# Side-chain changes in a minibinder against a Schaalia canis DUF1795 protein

The starting design is a 92-residue minibinder that lays its second helix across a DUF1795 domain-containing protein from Schaalia canis.

Target: MNNTESLVKVPLPKGWAAVDASEYQGKTQEIVEAIYVGPEAVEDFVANMVVLSTPSIPQNIEEWLQESIQSLVDEIPGFFVVDQQPWASDYYSGALVCGTYIMERTAVTLLRWLLIGETSTFTLDATCATSELSTMTEVFFDVANSCQER

Starting binder: MEEYINLPVPEDEELKEILNAIVDEAYEYFEEEGVEEEEDIEFIEGQVKYLLLRQKEYQSKEELLERIVNVFGQFSEELKEELEELVEEYLQ

Backbone model:
Amino acid sequence: MNNTESLVKVPLPKGWAAVDASEYQGKTQEIVEAIYVGPEAVEDFVANMVVLSTPSIPQNIEEWLQESIQSLVDEIPGFFVVDQQPWASDYYSGALVCGTYIMERTAVTLLRWLLIGETSTFTLDATCATSELSTMTEVFFDVANSCQER
Amino acid sequence: MEEYINLPVPEDEELKEILNAIVDEAYEYFEEEGVEEEEDIEFIEGQVKYLLLRQKEYQSKEELLERIVNVFGQFSEELKEELEELVEEYLQ
């Protein structure tokens, strides 16, 4: 039994649940710290949040942002970048990218936070069906604003 | 406003006027070209809703409108260019 706490404290919205991240490791150099799933599917897609840690701290947030966007565009067919902005909360500085793509037959939106803390660097990937984005934006932003390093 | 778009209404009257113009132009273009894909409309609606919910975070109306134009024009460079000109005329 290996129950290592995530390096990031993520406040879960009501009805959301943590999922065992151990079987999702190994696809990239990033480490999956946590996976959270929403309570219901919308258009056959369950909203989710994935916290990733990176093995290095970037010296330049803009370079990290552009590399992250390039990876998304290269790896996800049809990925369209809606917006990219600087991000800051009480706990982190960094950037936010919003993009969309088709998952099977469902339009989905990814909000990716690139977060630089004092001791750690993280991404928060929040995904939902695009049709529920207006509702989910507030939920995801509340989480992103409240995330803290452990 | 158009029945295809269920968008939050901006409080800023100039932004509201420009958004209405963008929507009218884009849907006229879609009808003229015979573009009636429901998936494309749903994409645009969701993306624009996100941008409008974030409107207070932008430094200027021009920055926000640039993103909205990119969304409406993501499937047609011709439409994108038309919308860019439309916005430029409003923001002189």
């Amino acid at each position: 039994m290996n129950n290592t706490e995530s390096l990031v404290k993520v406040p879960l919205p009501k009805g959301w649940a943590a999922v065992d991240a151990s079987e999702y490791q190994g696809k990239t150099q990033e480490i999956v710290e946590a996976i959270y799933v929403g309570p219901e599917a919308v258009e056959d897609f369950v909203a989710n949040m994935v916290v990733l840690s990176t093995p290095s701290i970037p010296q330049n947030i803009e370079e990290w942002l552009q590399e992250s966007i390039q990876s998304l565009v290269d790896e996800i067919p049809g990925f369209f970048v809606v917006d990219q902005q600087p991000w800051a909360s009480d706990y982190y500085s960094g950037a936010l990218v919003c993009g969309t793509y088709i998952m099977e037959r469902t339009a989905v939106t990814l909000l990716r936070w690139l977060l630089i803390g004092e001791t750690s660097t993280f991404t928060l990937d929040a995904t939902c069906a695009t049709s529920e984005l207006s509702t989910m934006t507030e939920v995801f932003f509340d989480v992103a604003n409240s995330c803290q390093e452990r | 406003m158009e029945e295809y778009i269920n968008l939050p209404v901006p409080e800023d009257e100039e932004l509201k006027e420009i958004l209405n113009a963008i929507v009218d132009e884009a849907y006229e273009y879609f009808e003229e070209e015979g573009v009636e894909e429901e998936e494309d409309i749903e994409f645009i609606e969701g993306q624009v809703k996100y941008l409008l919910l974030r409107q207070k975070e932008y430094q200027s109306k021009e920055e926000l409108l640039e993103r909205i134009v990119n969304v409406f024009g993501q499937f047609s460079e011709e439409l994108k260019e038309e919308l860019e000109e439309l916005v430029e005329e409003y923001l002189q």

All structures and binding outcomes here are computed, with none measured in the lab.

The binder's Tyr50 sits among target Cys98, Leu111, Leu133, Thr137 and Phe141, where strands meet a helix. Along the target's strands, binder Phe43 rests on Ile102 and Ala107, Gln47 on Val82 and Thr100, and Leu51 on Val82 and Asp83. Binder Tyr58 and Arg67 also converge on target Asp83.

## Step 1: Y58R + V71R

Introducing Y58R + V71R sharply decreases predicted affinity. The binder's loop residue Tyr58 originally hydrogen-bonds to target Asp83, while Val71, in helix 3, grazes target Phe80 and Val82. The variant has no reliable pose. Arginine could suit Asp83, but a charge beside that hydrophobic pair may be costly.

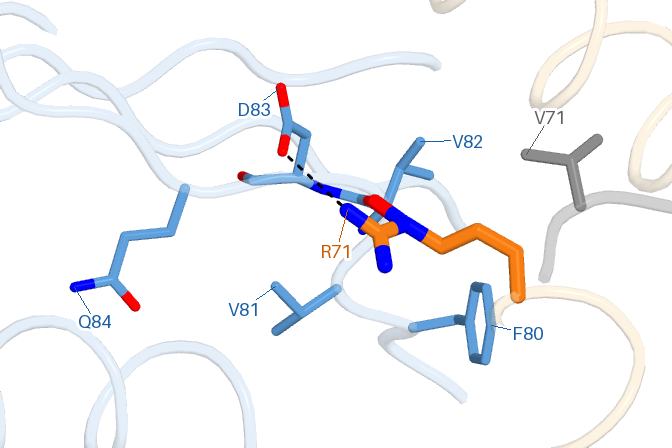
V71R near target Phe80, Val82 and Asp83, with the old side chain gray, the new one orange and target residues blue. Here and below, any dashes link polar atoms that lie close in one sampled model; some don't hold up in repeat predictions, and the text doesn't count them.

## Step 2: Y50A + Y58F

With Y50A + Y58F in place, the binder is predicted to fall far below the current lead, still the starting design. No convincing complex emerges. Alanine removes the ring filling the target's Cys98/Leu111/Leu133 pocket, and phenylalanine removes the hydroxyl bonded to target Asp83. The emptied pocket is a plausible cause, though not an isolated one.

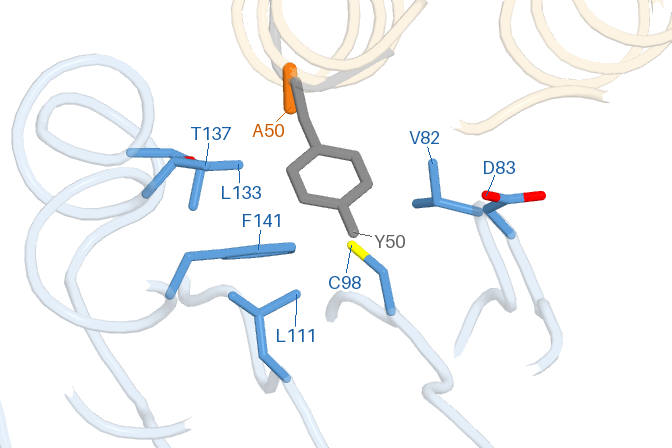
Y50A among target Cys98, Leu111, Leu133 and Phe141, with the variant laid onto the earlier pose.

## Step 3: Y50L + E57I

Y50L + E57I versus the current lead: much weaker in the prediction. Binder Glu57 only brushes target Gln85, so suspicion falls on Tyr50. Leucine is hydrophobic but lacks the ring's reach and flat face. Without a dependable pose, that remains an inference.

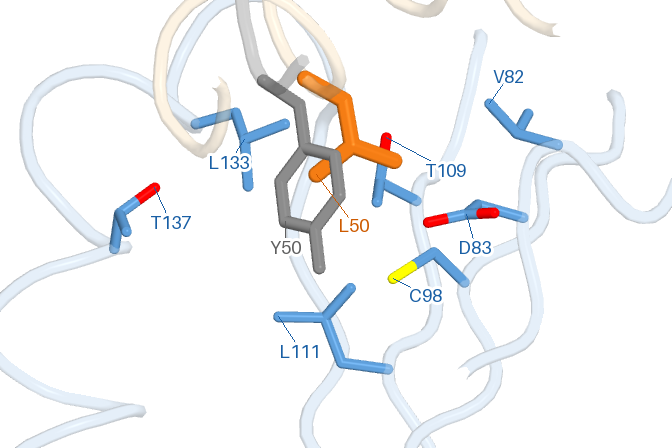
Y50L beside target Cys98, Leu111, Leu133 and Thr137.

## Step 4: L53H + V71W

The L53H + V71W variant is expected to bind far less strongly than the current lead. The binder swaps Leu53, which rests on target Ser134, for a polar ring and puts a bulky indole near target Phe80 and Val82. Its placement becomes uncertain. Both larger residues tried at binder position 71 accompany losses, so space there may be tight.

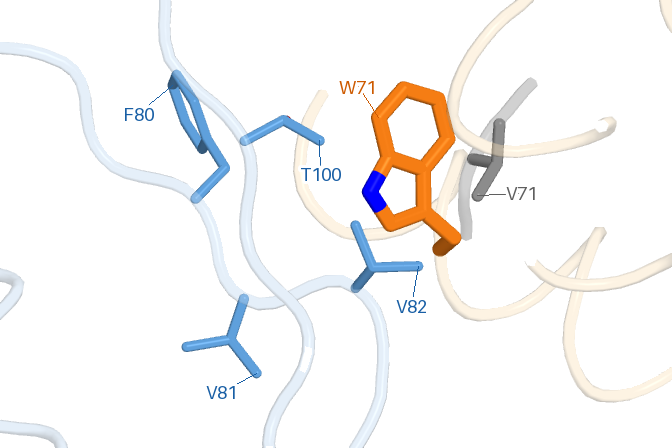
V71W beside target Phe80, Val82 and Thr100.

## Step 5: F43M + Y58F

Introducing F43M + Y58F greatly increases predicted affinity, and this becomes the current lead. Binder Met43 keeps target Ile102 and Ala107 and adds Thr100, perhaps because a flexible chain follows the strand surface better than a ring. Binder Phe58 still leans on target Asp83, without the hydrogen bond.

Elsewhere, binder Glu39 gains contact with target Ile102 and a salt bridge to Arg105, while binder Tyr50 loses target Thr137. Neither change can take sole credit, but Y58F is evidently tolerable, pointing toward Y50A as the trouble in step 2.

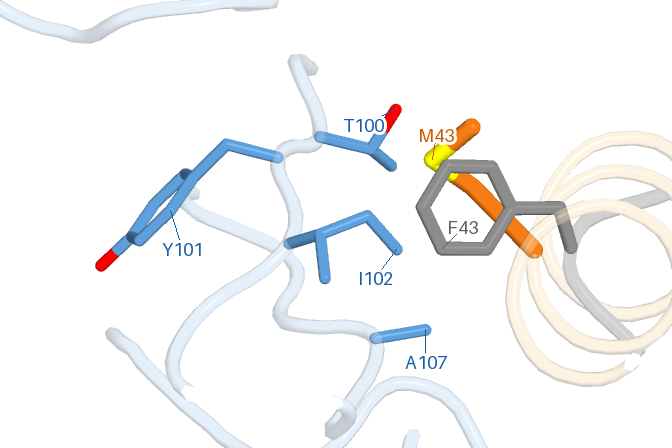
F43M against target Thr100, Tyr101, Ile102 and Ala107.

## Step 6: Q47P + Y50A

With Q47P + Y50A in place, the binder is predicted to roughly match the current lead, so neither change is kept. Binder Pro47 retains target Phe80 and Val82 but loses glutamine's hydrogen bond to Thr100, and binder Ala50 makes only glancing contacts.

The pose shifts: binder Lys49 and Leu53 now meet target Thr130, Leu53 also reaches Ser131, and binder Glu39 leaves target Ile102 and Arg105. The new contacts may compensate, suggesting that the need for Tyr50 depends on the pose.

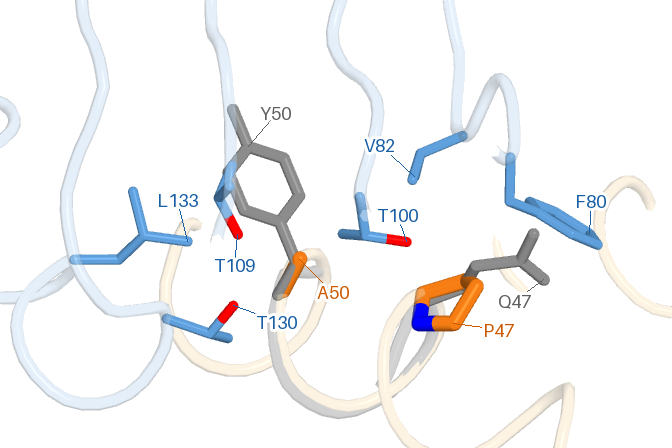
Q47P + Y50A near target Phe80, Val82, Thr130 and Leu133, with the old binder laid onto the new pose.

## Step 7: E39A + D40W

E39A + D40W versus the current lead: far weaker computed binding. Binder Ala39 still touches target Ile102 but cannot pair with Arg105. Binder Trp40 lies against Ile102, which aspartate only skimmed, and binder Arg54 gains a hydrogen bond to target Gln85. These additions apparently fail to offset the lost salt bridge, or the indole carries its own cost.

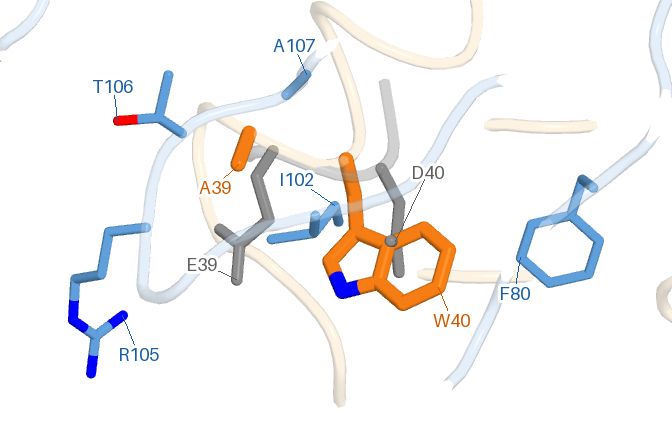
E39A + D40W near target Ile102, Arg105 and Ala107.

## Step 8: R67F + Q74E

The R67F + Q74E variant is predicted to bind much less strongly than the current lead. Replacing binder Arg67 removes a salt bridge to target Asp83, while binder position 74 acquires a charge where glutamine rested on target Phe80. Either could hurt, and there is no trustworthy pose to separate them.

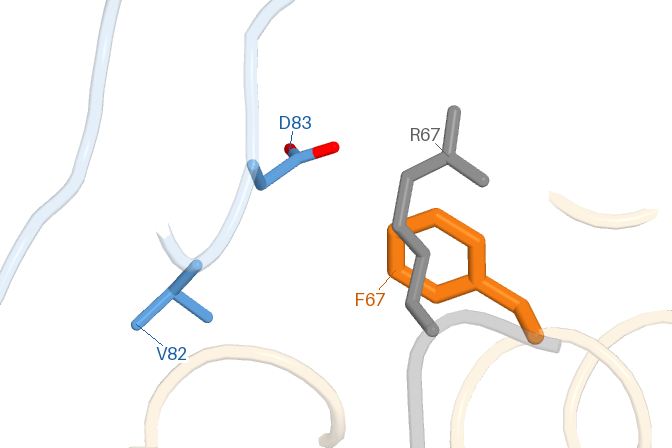
R67F beside target Val82 and Asp83.

## Step 9: E39H + F58Y

Introducing E39H + F58Y decreases predicted affinity. Binder Tyr58 recovers its hydrogen bond to target Asp83, but binder His39 keeps only target Ile102 and lets go of Arg105. As in step 7, the result fits a preference for a negative charge facing that arginine, though the tyrosine may contribute.

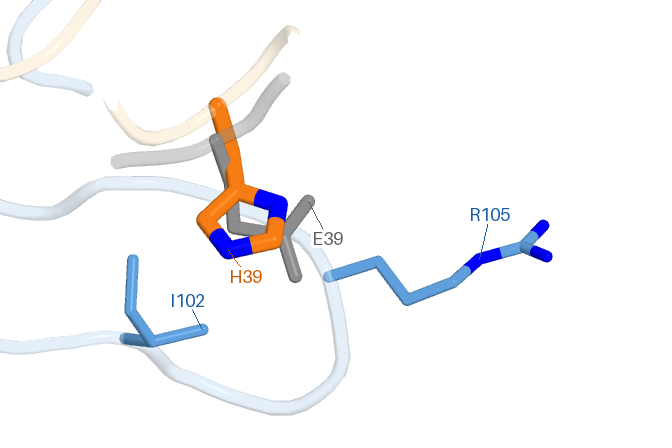
E39H beside target Ile102 and Arg105.

## Step 10: E39D + L51N

With E39D + L51N in place, modelled binding drops far below the current lead's, and no clear pose remains. Aspartate keeps the charge at binder position 39 but is one carbon shorter, possibly too short for target Arg105. Asparagine puts a polar amide where binder Leu51 covered target Val82, another likely cost.

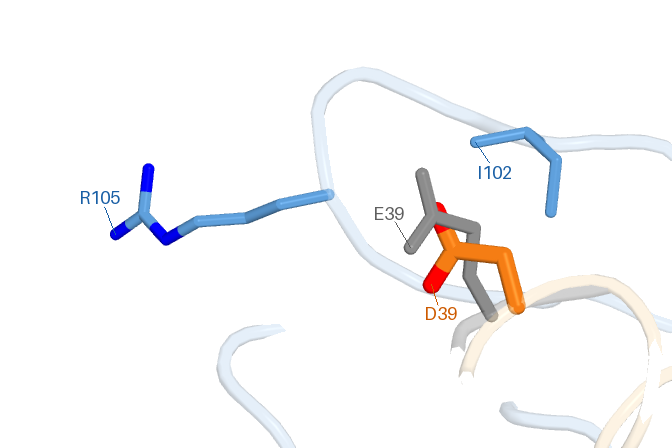
E39D near target Ile102 and Arg105.

## Step 11: Q47T + L53K

Q47T + L53K versus the current lead: stronger predicted binding, so this variant takes over, carrying Met43 and Phe58 along. Binder Thr47 keeps target Val82 but gives up Phe80 and the hydrogen bond to Thr100. Binder Lys53 only grazes target Ser134, where leucine sat closely. Both positions lose contact, so the contacts do not explain the gain.

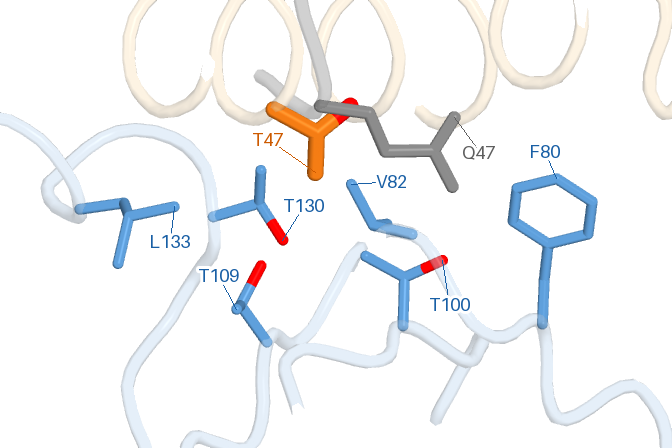
Q47T near target Phe80, Val82 and Thr100.

## Step 12: E38K + I44V

The E38K + I44V variant is expected to bind about as strongly as the current lead and is not carried forward. Binder Lys38 forms a salt bridge with target Glu43 where there was no stable contact, and binder position 44 stays off the interface. Binder Glu39 adds target Thr106 while binder Met43 loses target Ala107. The new ion pair may be too exposed to water to add much.

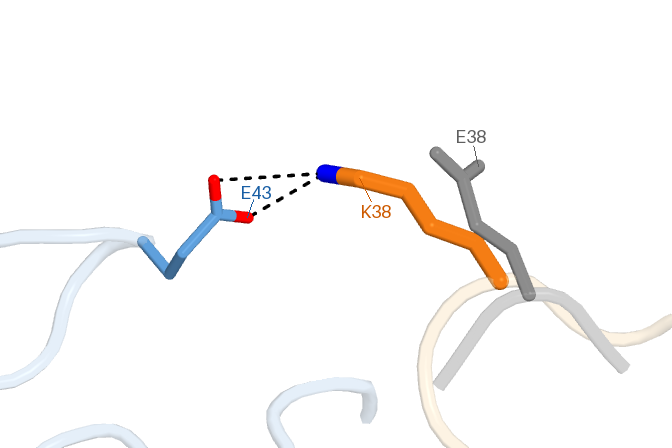
E38K beside target Glu43.

## Step 13: Y50H + F58W

Introducing Y50H + F58W lowers predicted affinity. Binder His50 touches target Leu133 and hydrogen-bonds to Thr137, but misses Cys98, Leu111 and Phe141, all reached by tyrosine in the current lead. Binder Trp58 stays on target Asp83. The smaller, more polar histidine probably underfills the pocket, although binder Glu39 also loses its salt bridge to target Arg105.

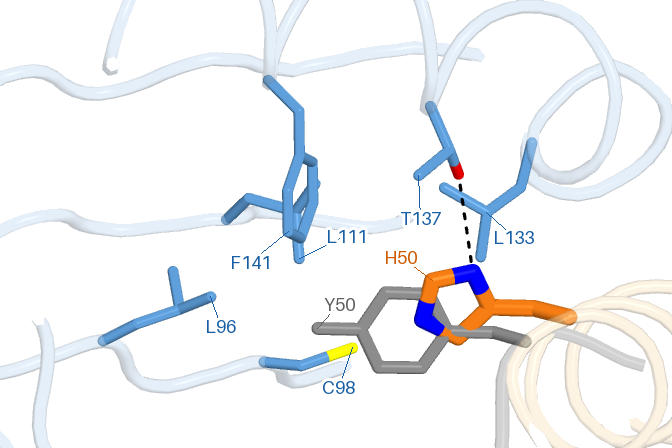
Y50H among target Cys98, Leu111, Leu133, Thr137 and Phe141.

## Step 14: E57F + F58Y

With E57F + F58Y in place, the binder is predicted to underperform the current lead by a wide margin. Binder Phe57 finds no lasting partner, whereas glutamate brushed target Gln85. Binder Tyr58 hydrogen-bonds to target Asp83 but no longer lies against it. Despite new contacts elsewhere, binder Met43 loses target Ala107 and binder Tyr50 loses target Phe141, which may signal poorer seating.

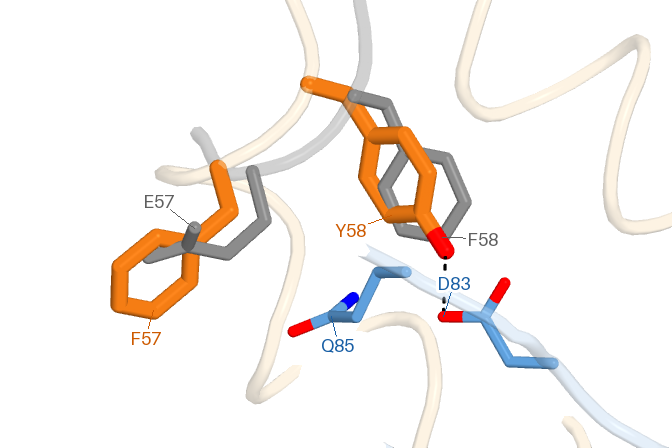
E57F + F58Y near target Asp83 and Gln85.

## Step 15: K53R + E57L

K53R + E57L versus the current lead: much weaker modelled binding. Binder Arg53 sits closer against target Ser134, and binder Leu57 still just skims target Gln85. The binder gains contacts around target Phe80 and Val81, but Met43, Tyr50 and Phe58 lose target Ala107, Phe141 and Asp83, respectively. Those losses echo step 14 and may outweigh the gains.

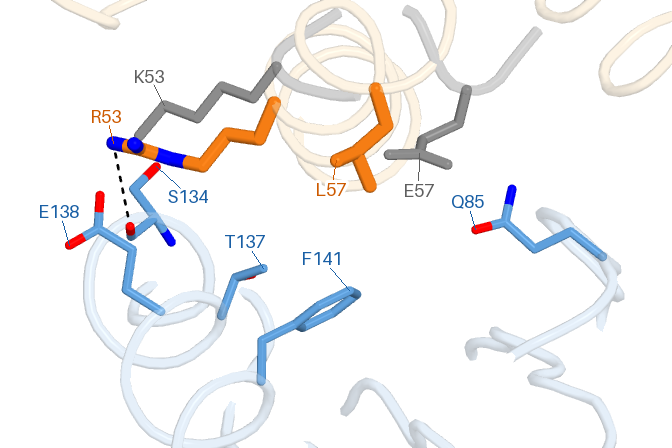
K53R + E57L near target Gln85, Ser134 and Phe141.

## The resulting design

The best design overall is the step 11 variant, F43M + Q47T + L53K + Y58F. It has a confidently modelled interface and is predicted to bind far more strongly than the start.

Final binder: MEEYINLPVPEDEELKEILNAIVDEAYEYFEEEGVEEEEDIEMIEGTVKYLLKRQKEFQSKEELLERIVNVFGQFSEELKEELEELVEEYLQ

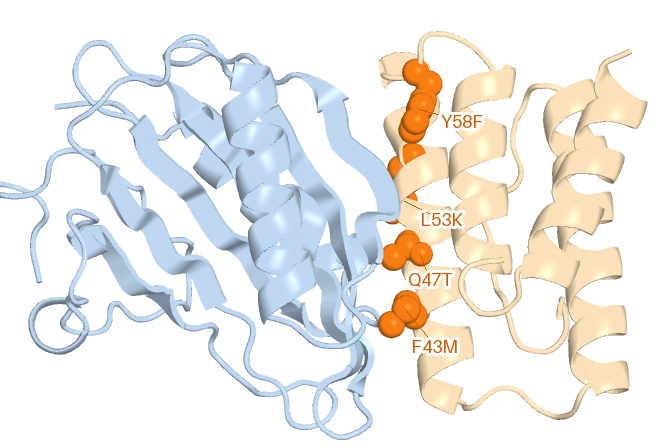
The final complex, with the target pale blue, the binder pale orange and side chains that differ from the start as orange spheres.

## What this target wants

The predictions favor a large aromatic at binder position 50, with tyrosine spanning target Cys98, Leu111, Leu133, Thr137 and Phe141. A smaller residue breaks even only in a shifted pose. Along the strands, they favor flexible Met43 on target Thr100 through Ile102 and Ala107, with compact Thr47 and hydrophobic Leu51 on target Val82.

Around that core, the favored binder has Glu39 reaching target Arg105, Arg67 and Phe58 meeting target Asp83, and Lys53 near target Ser134. Extra hydrogen bonds or salt bridges do not by themselves improve predicted binding.

The predictions argue against shortening or neutralizing binder Glu39, enlarging Val71, or making Glu57 hydrophobic. Every change was tested in a pair, so these single-position preferences remain inferences.